# Side-chain substitutions in an antibody Fv directed at a TfoX N-terminal domain

The binder, an antibody Fv, covers a surface of strands and loops on a TfoX N-terminal domain-containing protein from Paenibacillus, where aromatic side chains lie alongside several lysines. All structures and binding effects described here are computed, and none is an experimental observation.

Target sequence: MLYIGKLCLKYEGKAFASFFEEEMVFKLSGAPHANALQLAGAQLFDPSGKKRPMKDWVQVPYAHVESWMDYAEAALNQLREAGA

Starting Fv: VH: EVQLQESGPSLVKPSQTLSLTCSVTGDSVTSDYWSWIRKFPGNKLEYMGYISISGETYYHPSLKSRISITRDTSKNQHYLQLSSVTTEDTATYYCANVDGEYWGEGTLVTVSA VL: DIVLTQSPATLSVTPGDSVSLSCRASQSVIMFLHWYQQKSHESPRLLIKYLRIRESGIPSRFSGSGSGTDFTLSINSVETEDFGMYFCQQSLEDPDTFGGGTKLEIK

A model of the two together, with the target as the first chain:
């Protein structure tokens, strides 16, 4: 079941994307992960601010809002493949 | 303004089915994800499951064989059924939207012989 | 299931004190950690969602912080209406789970 919340997306009960403080955060691996990190202002998600970033979660600024759906789809497809 | 209200019997005998209604006002029952949560004696909270906007359901694995969450769009209500209850199902039952923004007042259900 | 462990079980304070309530997750929940208040004879009330976002109408004296597995709810200058139970909840992975709660009580 795909869950489409106000701030969060889940697939089969697992979150893979979230809106956070006017930016989006996506669980990514492989090429989508590398490509997202190349976007200006994108970074590994570090909610504490103490340089302890989450390795699989990439924060993508609003400046790249046109790409947000593409990264959400990539994250979803990676979850579908992992569950296959 | 969205309001939720639980209703149903406060006393249920062991082996029977617990049936509760959540009445929704101020929003359509098809416009959000609706959940059931219960609070046991001792302040332990358990997330029981939810019904999606499309009518699909998720149930806590420990309850999956005994739980049913359904809705009636014409009455703007959603429902909990929990079969084969025991005294361990004694709790205060809440309905809420999944995001936790709106909660009913809660209803104490006691399972006793 | 992801287990959330809250500490201390009880916190006794005087109005005006500042306090911190701890929630520790059995595995990383990223930012999918939320805080609820429940006063006697009331329903749970969402305070903080997604690590540190205050719900509408929640006073600025409430704040959330933390990372991965260790999370804190801070109440700056406790007011008399703040006494009650506080629960953390994770929504990273179904089933959603709650911590065991911290009781904030008057000293």
């Amino acid at each position: 079941m795909l869950y489409i919340g106000k701030l969060c997306l889940k697939y089969e009960g697992k979150a893979f994307a979230s809106f956070f403080e006017e930016e989006m955060v996506f669980k990514l691996s492989g090429a989508p992960h590398a490509n997202a990190l190349q976007l200006a202002g994108a970074q590994l998600f570090d909610p504490s601010g103490k340089k302890r970033p989450m390795k699989d979660w990439v924060q993508v600024p609003y400046a790249h809002v046109e790409s947000w759906m593409d990264y959400a789809e990539a994250a979803l497809n990676q979850l579908r493949e992992a569950g296959a | 303004e969205v309001q939720l209200q639980e209703s149903g019997p406060s006393l249920v005998k062991p082996s029977q089915t617990l049936s509760l209604t959540c009445s929704v006002t101020g929003d359509s029952v098809t416009s959000d994800y609706w959940s059931w949560i219960r609070k046991f004696p001792g302040n332990k909270l358990e997330y029981m499951g939810y019904i999606s906007i499309s009518g699909e359901t998720y149930y806590h694995p420990s309850l999956k064989s005994r739980i049913s969450i359904t809705r009636d769009t014409s009455k703007n209500q959603h429902y909990l059924q929990l079969s084969s209850v025991t005294t361990e199902d004694t709790a205060t039952y809440y309905c809420a939207n999944v995001d936790g923004e709106y909660w009913g007042e809660g209803t104490l259900v006691t399972v006793s012989a | 299931d992801i287990v959330l462990t809250q500490s201390p079980a009880t916190l006794s304070v005087t109005p005006g004190d500042s306090v911190s309530l701890s929630c520790r997750a059995s595995q990383s929940v990223i930012m999918f950690l939320h805080w609820y208040q429940q006063k006697s004879h009331e329903s749970p009330r969402l305070l903080i969602k997604y690590l540190r976002i205050r719900e509408s109408g929640i006073p600025s004296r409430f704040s959330g912080s933390g990372s991965g597995t260790d999370f804190t709810l801070s109440i700056n200058s406790v007011e008399t209406e703040d006494f009650g139970m506080y629960f953390c909840q994770q929504s990273l992975e179904d089933p959603d789970t709650f911590g065991g709660g911290t009781k904030l009580e008057i000293k």

Numbering is sequential along each chain, and binder residues are marked VH or VL. Initially, VH meets the target's N-terminal segment between Met1 and Lys6, while VL covers Leu7 to Glu21 and a patch including Phe45, Pro47 and Trp57. Each mutant is compared with the parent sequence, the best design up to that point.

## 1. VL position 53

The swap VL p.Ile53Arg is predicted to be advantageous and is carried forward. In CDR-L2, isoleucine only grazes target Phe20, whereas arginine lies against target Leu7; VL Met31 also gains contact with target Ser18. Arginine's long aliphatic stem plausibly supplies packing that the shorter side chain cannot.

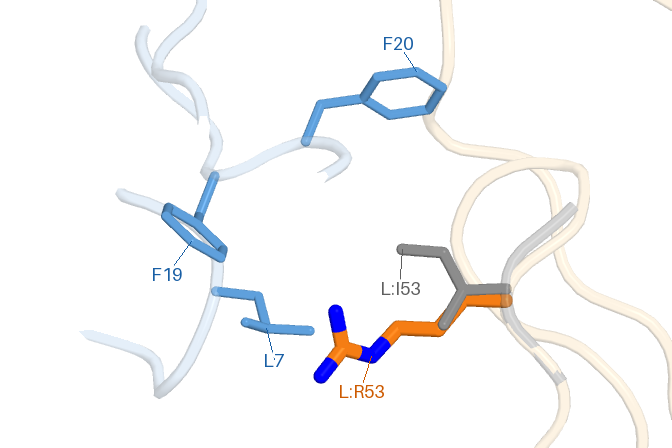
VL p.Ile53Arg with target Leu7, Phe19 and Phe20; in the close-ups, old side chains are gray, new ones orange and target residues blue. Here and below, any dashes link polar atoms that lie close in one sampled model; some don't hold up in repeat predictions, and the text doesn't count them.

## 2. VL position 96

With VL p.Asp96Glu, predicted binding is improved, and the mutant becomes the parent sequence. Either acid in this CDR-L3 position forms a salt bridge with target Lys10. The extra methylene may ease its geometry, although the contacts alone do not explain the gain.

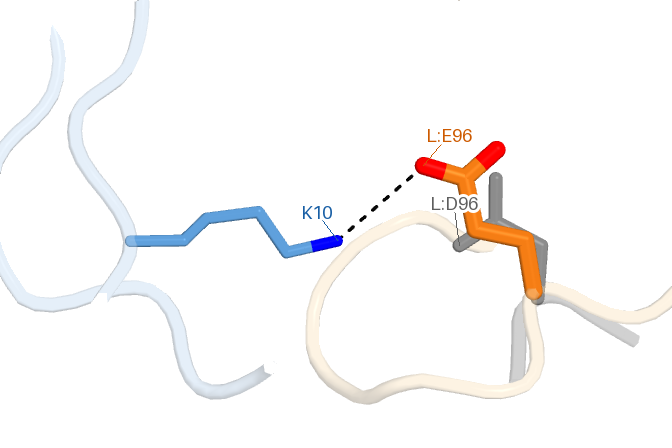
VL p.Asp96Glu beside target Lys10.

## 3. VL position 32

VL p.Phe32Met is predicted to be tolerated, with no clear gain, so the parent sequence stands. The CDR-L1 phenylalanine rests on target Cys8, Ala15, Ser18 and Trp57. Methionine keeps all but Ser18, while VL Leu51 loses target Pro47. A flexible nonpolar chain apparently fills this site about as well as the ring.

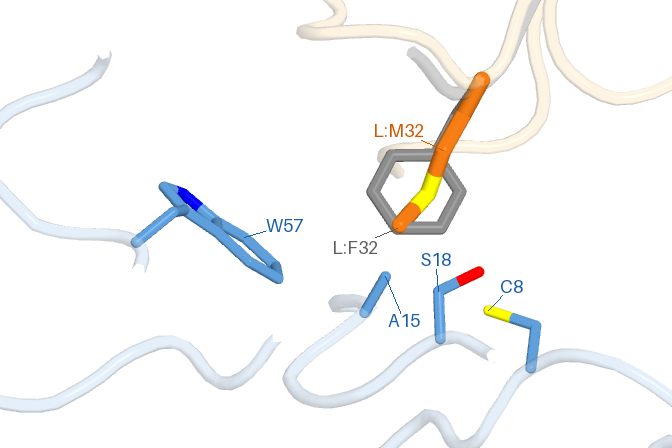
VL p.Phe32Met among target Cys8, Ala15, Ser18 and Trp57.

## 4. VH position 101 and VL position 50

Together, VH p.Glu101Asp and VL p.Tyr50Glu give a predicted gain, and both are retained. VH Asp101 preserves the salt bridge to target Lys6 and adds packing against it. VL Glu50 still contacts target Leu7 but exchanges tyrosine's packing on Cys8 for a hydrogen bond to Ser18.

Nearby, VH Tyr33 and VH Asp99 gain hydrogen bonds to the backbone of target Leu2 and Lys6, respectively, and VL Met31 reaches target Trp57. The interface seems to settle more closely, but neither swap can be credited alone.

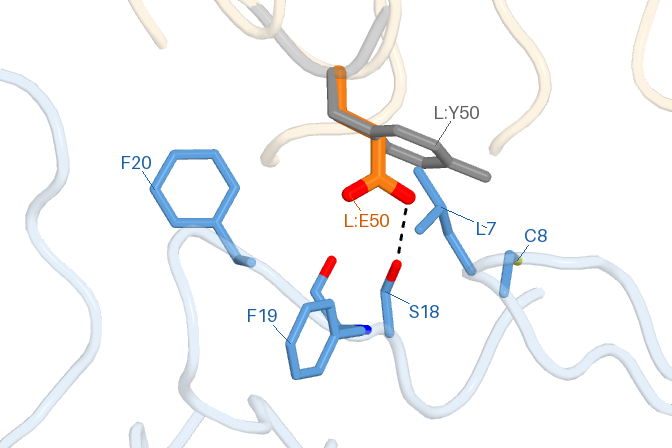
VL p.Tyr50Glu with target Leu7, Cys8, Ser18, Phe19 and Phe20.

## 5. VH position 50 and VL position 51

Combining VH p.Tyr50Leu with VL p.Leu51Phe is predicted to be severely damaging, and neither is kept. In the parent sequence, VH Tyr50 contacts target Met1, and VL Leu51 sits against target Phe20 and Pro47. The mutant cannot be placed reliably, leaving lost packing in VH and crowding in VL as possible causes.

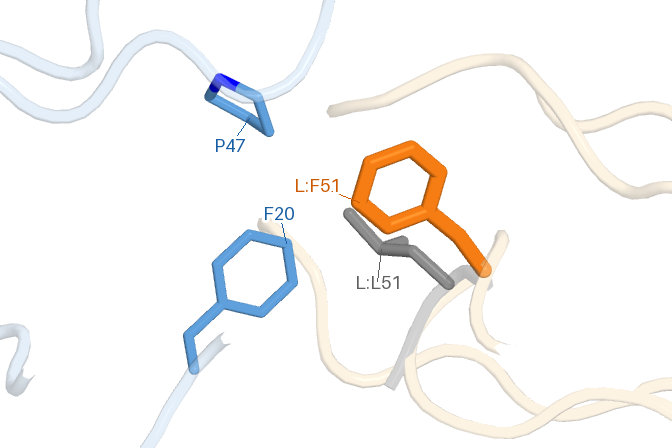
VL p.Leu51Phe near target Phe20 and Pro47.

## 6. VL positions 50 and 53

The mutant carrying VL p.Glu50Tyr and VL p.Arg53Leu is expected to be a much weaker binder and is discarded. The Fv adopts a different pose: instead of meeting target Leu7 and Ser18, these positions face target Leu9 and Met69 (VL Tyr50) and Phe16, Met69, Glu73 and Leu76 (VL Leu53). Replacing charged residues with hydrophobic ones may leave the original placement less well defined.

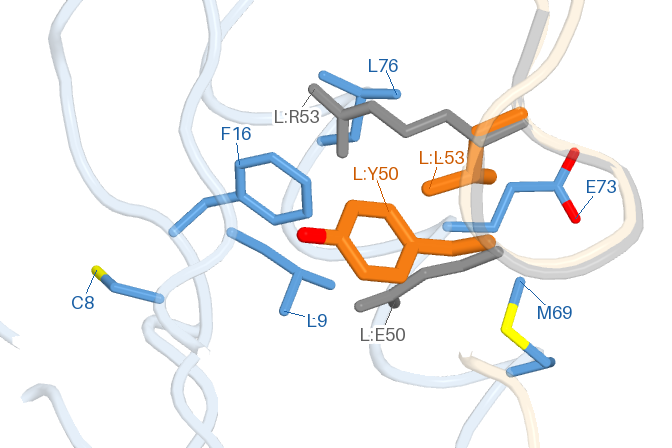
VL p.Glu50Tyr and p.Arg53Leu with target Cys8, Leu9, Phe16, Met69, Glu73 and Leu76, the parent binder superposed on the new pose.

## 7. VL position 32

A large predicted loss follows VL p.Phe32Tyr, which is rejected. No dependable pose emerges to replace phenylalanine's packing on target Cys8, Ala15, Ser18 and Trp57. Since methionine is tolerated, the added hydroxyl may lack room or a hydrogen-bonding partner in this mostly nonpolar site.

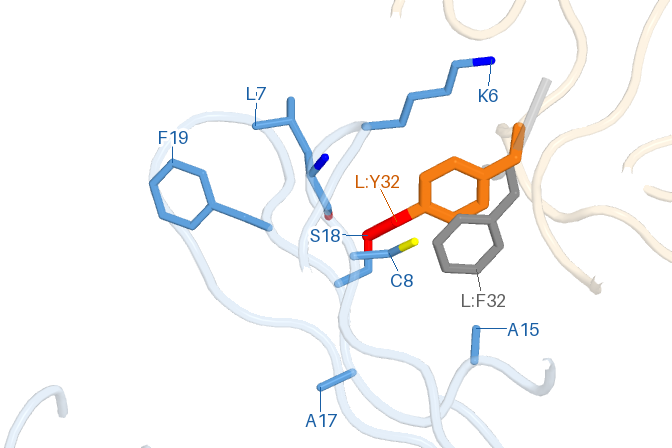
VL p.Phe32Tyr with target Lys6, Leu7, Cys8, Ala15, Ala17, Ser18 and Phe19.

## 8. VL positions 50 and 53

With VL p.Glu50Tyr and VL p.Arg53Ile, predicted binding is greatly reduced, and the parent sequence remains. These starting residues return to target Leu7 and Cys8 (VL Tyr50) and Phe20 (VL Ile53). Target Ser18 loses its hydrogen bond from VL position 50 and its contact with VL Met31, while VH Tyr33 and VH Asp99 release the backbone of target Leu2 and Lys6. The CDR-L2 pair thus appears to influence how VH sits as well.

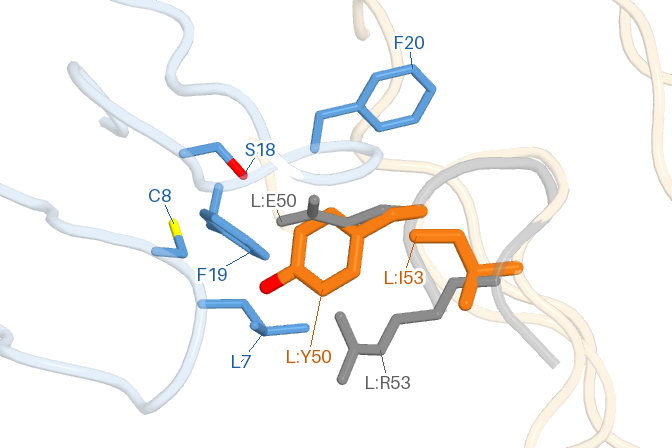
VL p.Glu50Tyr and p.Arg53Ile with target Leu7, Cys8, Ser18, Phe19 and Phe20.

## 9. VL position 52

VL p.Arg52Tyr is predicted to be strongly damaging and is dropped. Like arginine, tyrosine lies on target Phe20 and hydrogen-bonds to the Pro47 backbone, and it adds packing on Pro47. It cannot, however, form the salt bridge to target Glu21, the likeliest source of the loss.

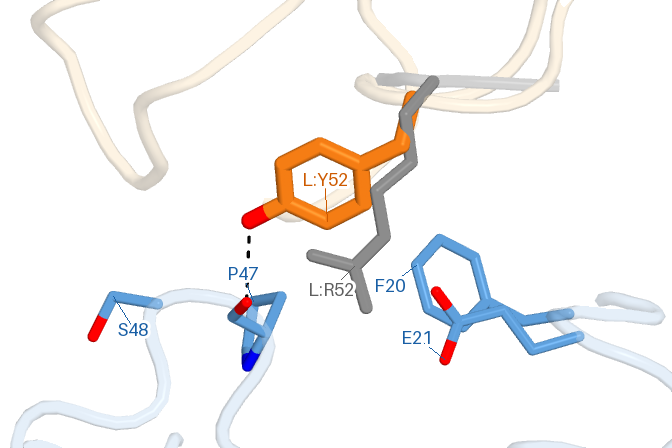
VL p.Arg52Tyr with target Phe20, Glu21, Pro47 and Ser48.

## 10. VH position 99

For VH p.Asp99Gly, the predicted loss is large, so aspartate stays. This CDR-H3 residue hydrogen-bonds to target Tyr3 and the Lys6 backbone and rests against Lys6, which glycine merely brushes. VL Arg53 also leaves target Leu7, although VL Glu50 gains Phe20. Removing the carboxylate probably costs the loop a polar anchor.

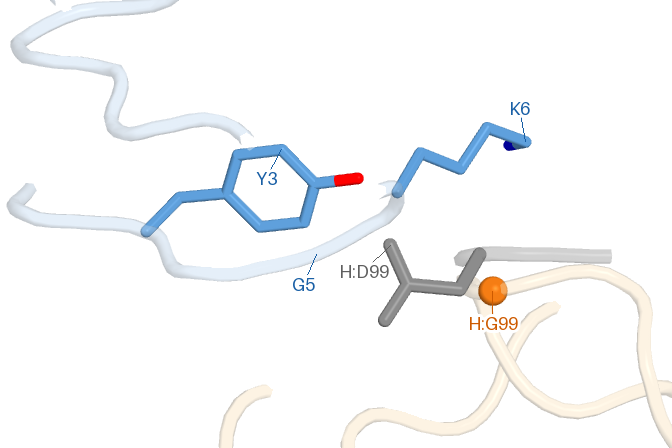
VH p.Asp99Gly with target Tyr3, Gly5 and Lys6.

## 11. VH positions 33 and 99

Predicted binding is sharply reduced by VH p.Tyr33Phe with VH p.Asp99Asn, and both are set aside. VH Phe33 still contacts target Tyr3 but lacks the hydroxyl that bonds to the Leu2 and Ile4 backbone. VH Asn99 keeps the bond to the target Lys6 backbone and packs against Gly5 and Lys6, but loses the bond to Tyr3. VH Asp101 also loses its salt bridge.

New contacts, from VH Tyr50 to target Tyr3 and from VH Val98 and VL His34 to target Lys6, apparently do not compensate. Each swap's share is unresolved.

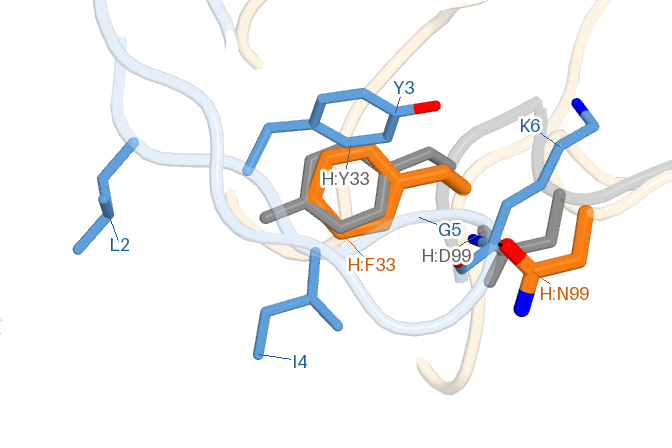
VH p.Tyr33Phe and p.Asp99Asn with target Leu2, Tyr3, Ile4, Gly5 and Lys6.

## 12. VH position 58 and VL position 32

Pairing VH p.Tyr58Phe with VL p.Phe32Trp yields a large predicted loss, and neither is adopted. The mutant has no trustworthy pose. VH Tyr58 only skims target Met1, whereas VL Phe32 is closely surrounded, so crowding by the larger indole is plausible, though not tested separately.

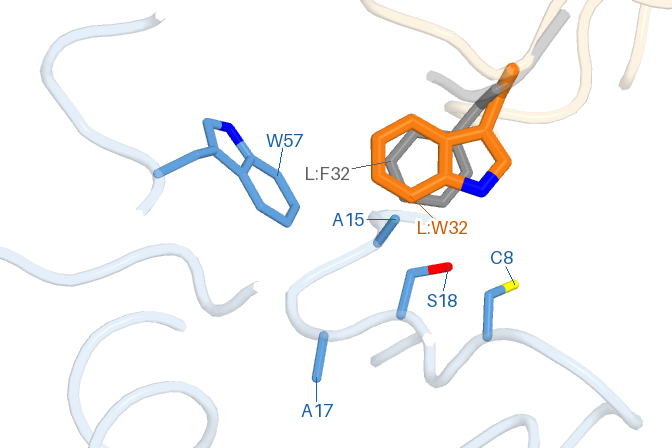
VL p.Phe32Trp with target Cys8, Ala15, Ala17, Ser18 and Trp57.

## 13. VL position 32

The VL p.Phe32Leu mutant is expected to be a far weaker binder and is not kept. Leucine makes only glancing contact with target Cys8, Ala15 and Ser18 and misses Trp57. VL Met31 also loses Trp57, while VL Glu50 gains target Phe20. Hydrophobicity alone seems insufficient without the reach of phenylalanine or methionine.

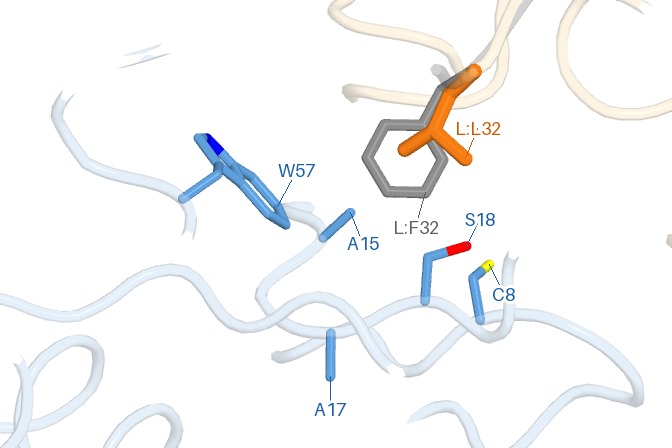
VL p.Phe32Leu with target Cys8, Ala15, Ala17, Ser18 and Trp57.

## 14. VH position 102

After VH p.Tyr102Leu, predicted binding is essentially unchanged, and the parent sequence is retained. Tyrosine only grazes target Lys6, and leucine has no persistent target contact, suggesting that this end of CDR-H3 is peripheral.

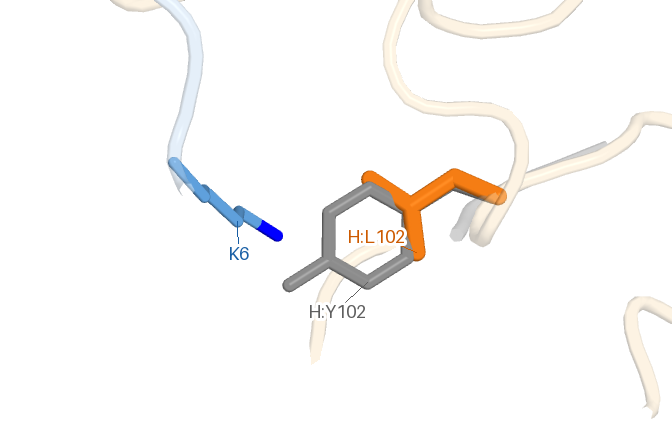
VH p.Tyr102Leu near target Lys6.

## 15. VL position 52

VL p.Arg52Asn is predicted to be highly damaging, so arginine remains. The complex cannot be modelled with confidence. Short, neutral asparagine is poorly suited to spanning target Phe20, Glu21 and Pro47, and like tyrosine it lacks the charge to pair with Glu21.

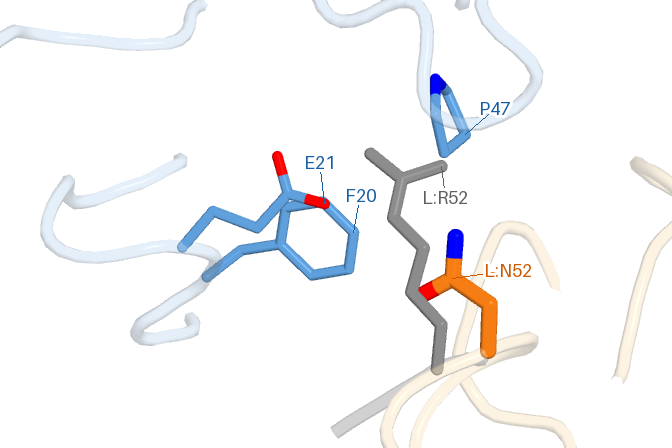
VL p.Arg52Asn with target Phe20, Glu21 and Pro47.

## 16. VH position 33

With VH p.Tyr33Leu, predicted binding is reduced, and the swap is rejected. Leucine in this CDR-H1 position maintains packing on target Tyr3 but, like phenylalanine, loses the hydrogen bonds to the Leu2 and Ile4 backbone. This points to a contribution from the tyrosine hydroxyl.

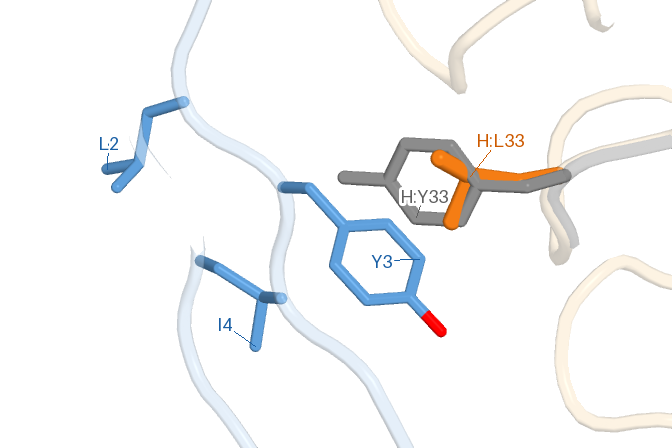
VH p.Tyr33Leu with target Leu2, Tyr3 and Ile4.

## The resulting design and the target's preferences

The best design is the fourth mutant, carrying VH p.Glu101Asp and VL p.Tyr50Glu, p.Ile53Arg and p.Asp96Glu. It has a confidently modelled interface and is expected to be a much stronger binder than the starting Fv.

Final Fv: VH: EVQLQESGPSLVKPSQTLSLTCSVTGDSVTSDYWSWIRKFPGNKLEYMGYISISGETYYHPSLKSRISITRDTSKNQHYLQLSSVTTEDTATYYCANVDGDYWGEGTLVTVSA VL: DIVLTQSPATLSVTPGDSVSLSCRASQSVIMFLHWYQQKSHESPRLLIKELRRRESGIPSRFSGSGSGTDFTLSINSVETEDFGMYFCQQSLEDPETFGGGTKLEIK

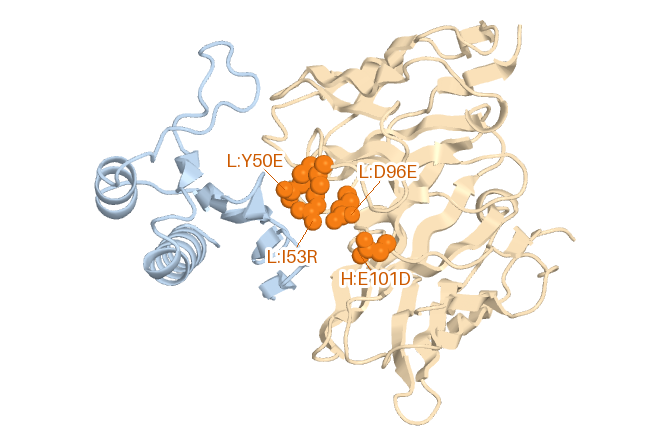
The final complex, with the target pale blue, the binder pale orange and side chains that differ from the start as orange spheres.

Along the target's N-terminal segment, the predictions favor hydrogen bonding from VH Tyr33 and VH Asp99. They also favor complementary charges: VH Asp101 at target Lys6, VL Asp94 and Glu96 at target Lys10, and VL Arg52 at target Glu21. Over target Leu7 and Ser18, VL Glu50 with VL Arg53 is preferred to either hydrophobic pair tried.

Beside target Trp57, the predictions favor phenylalanine or methionine at VL position 32, a nonpolar side chain that reaches across the site without apparent crowding. They disfavor tyrosine, leucine and probably tryptophan there, as well as neutral replacements for VL Arg52 and swaps that remove the hydrogen bonds of VH Tyr33 or VH Asp99.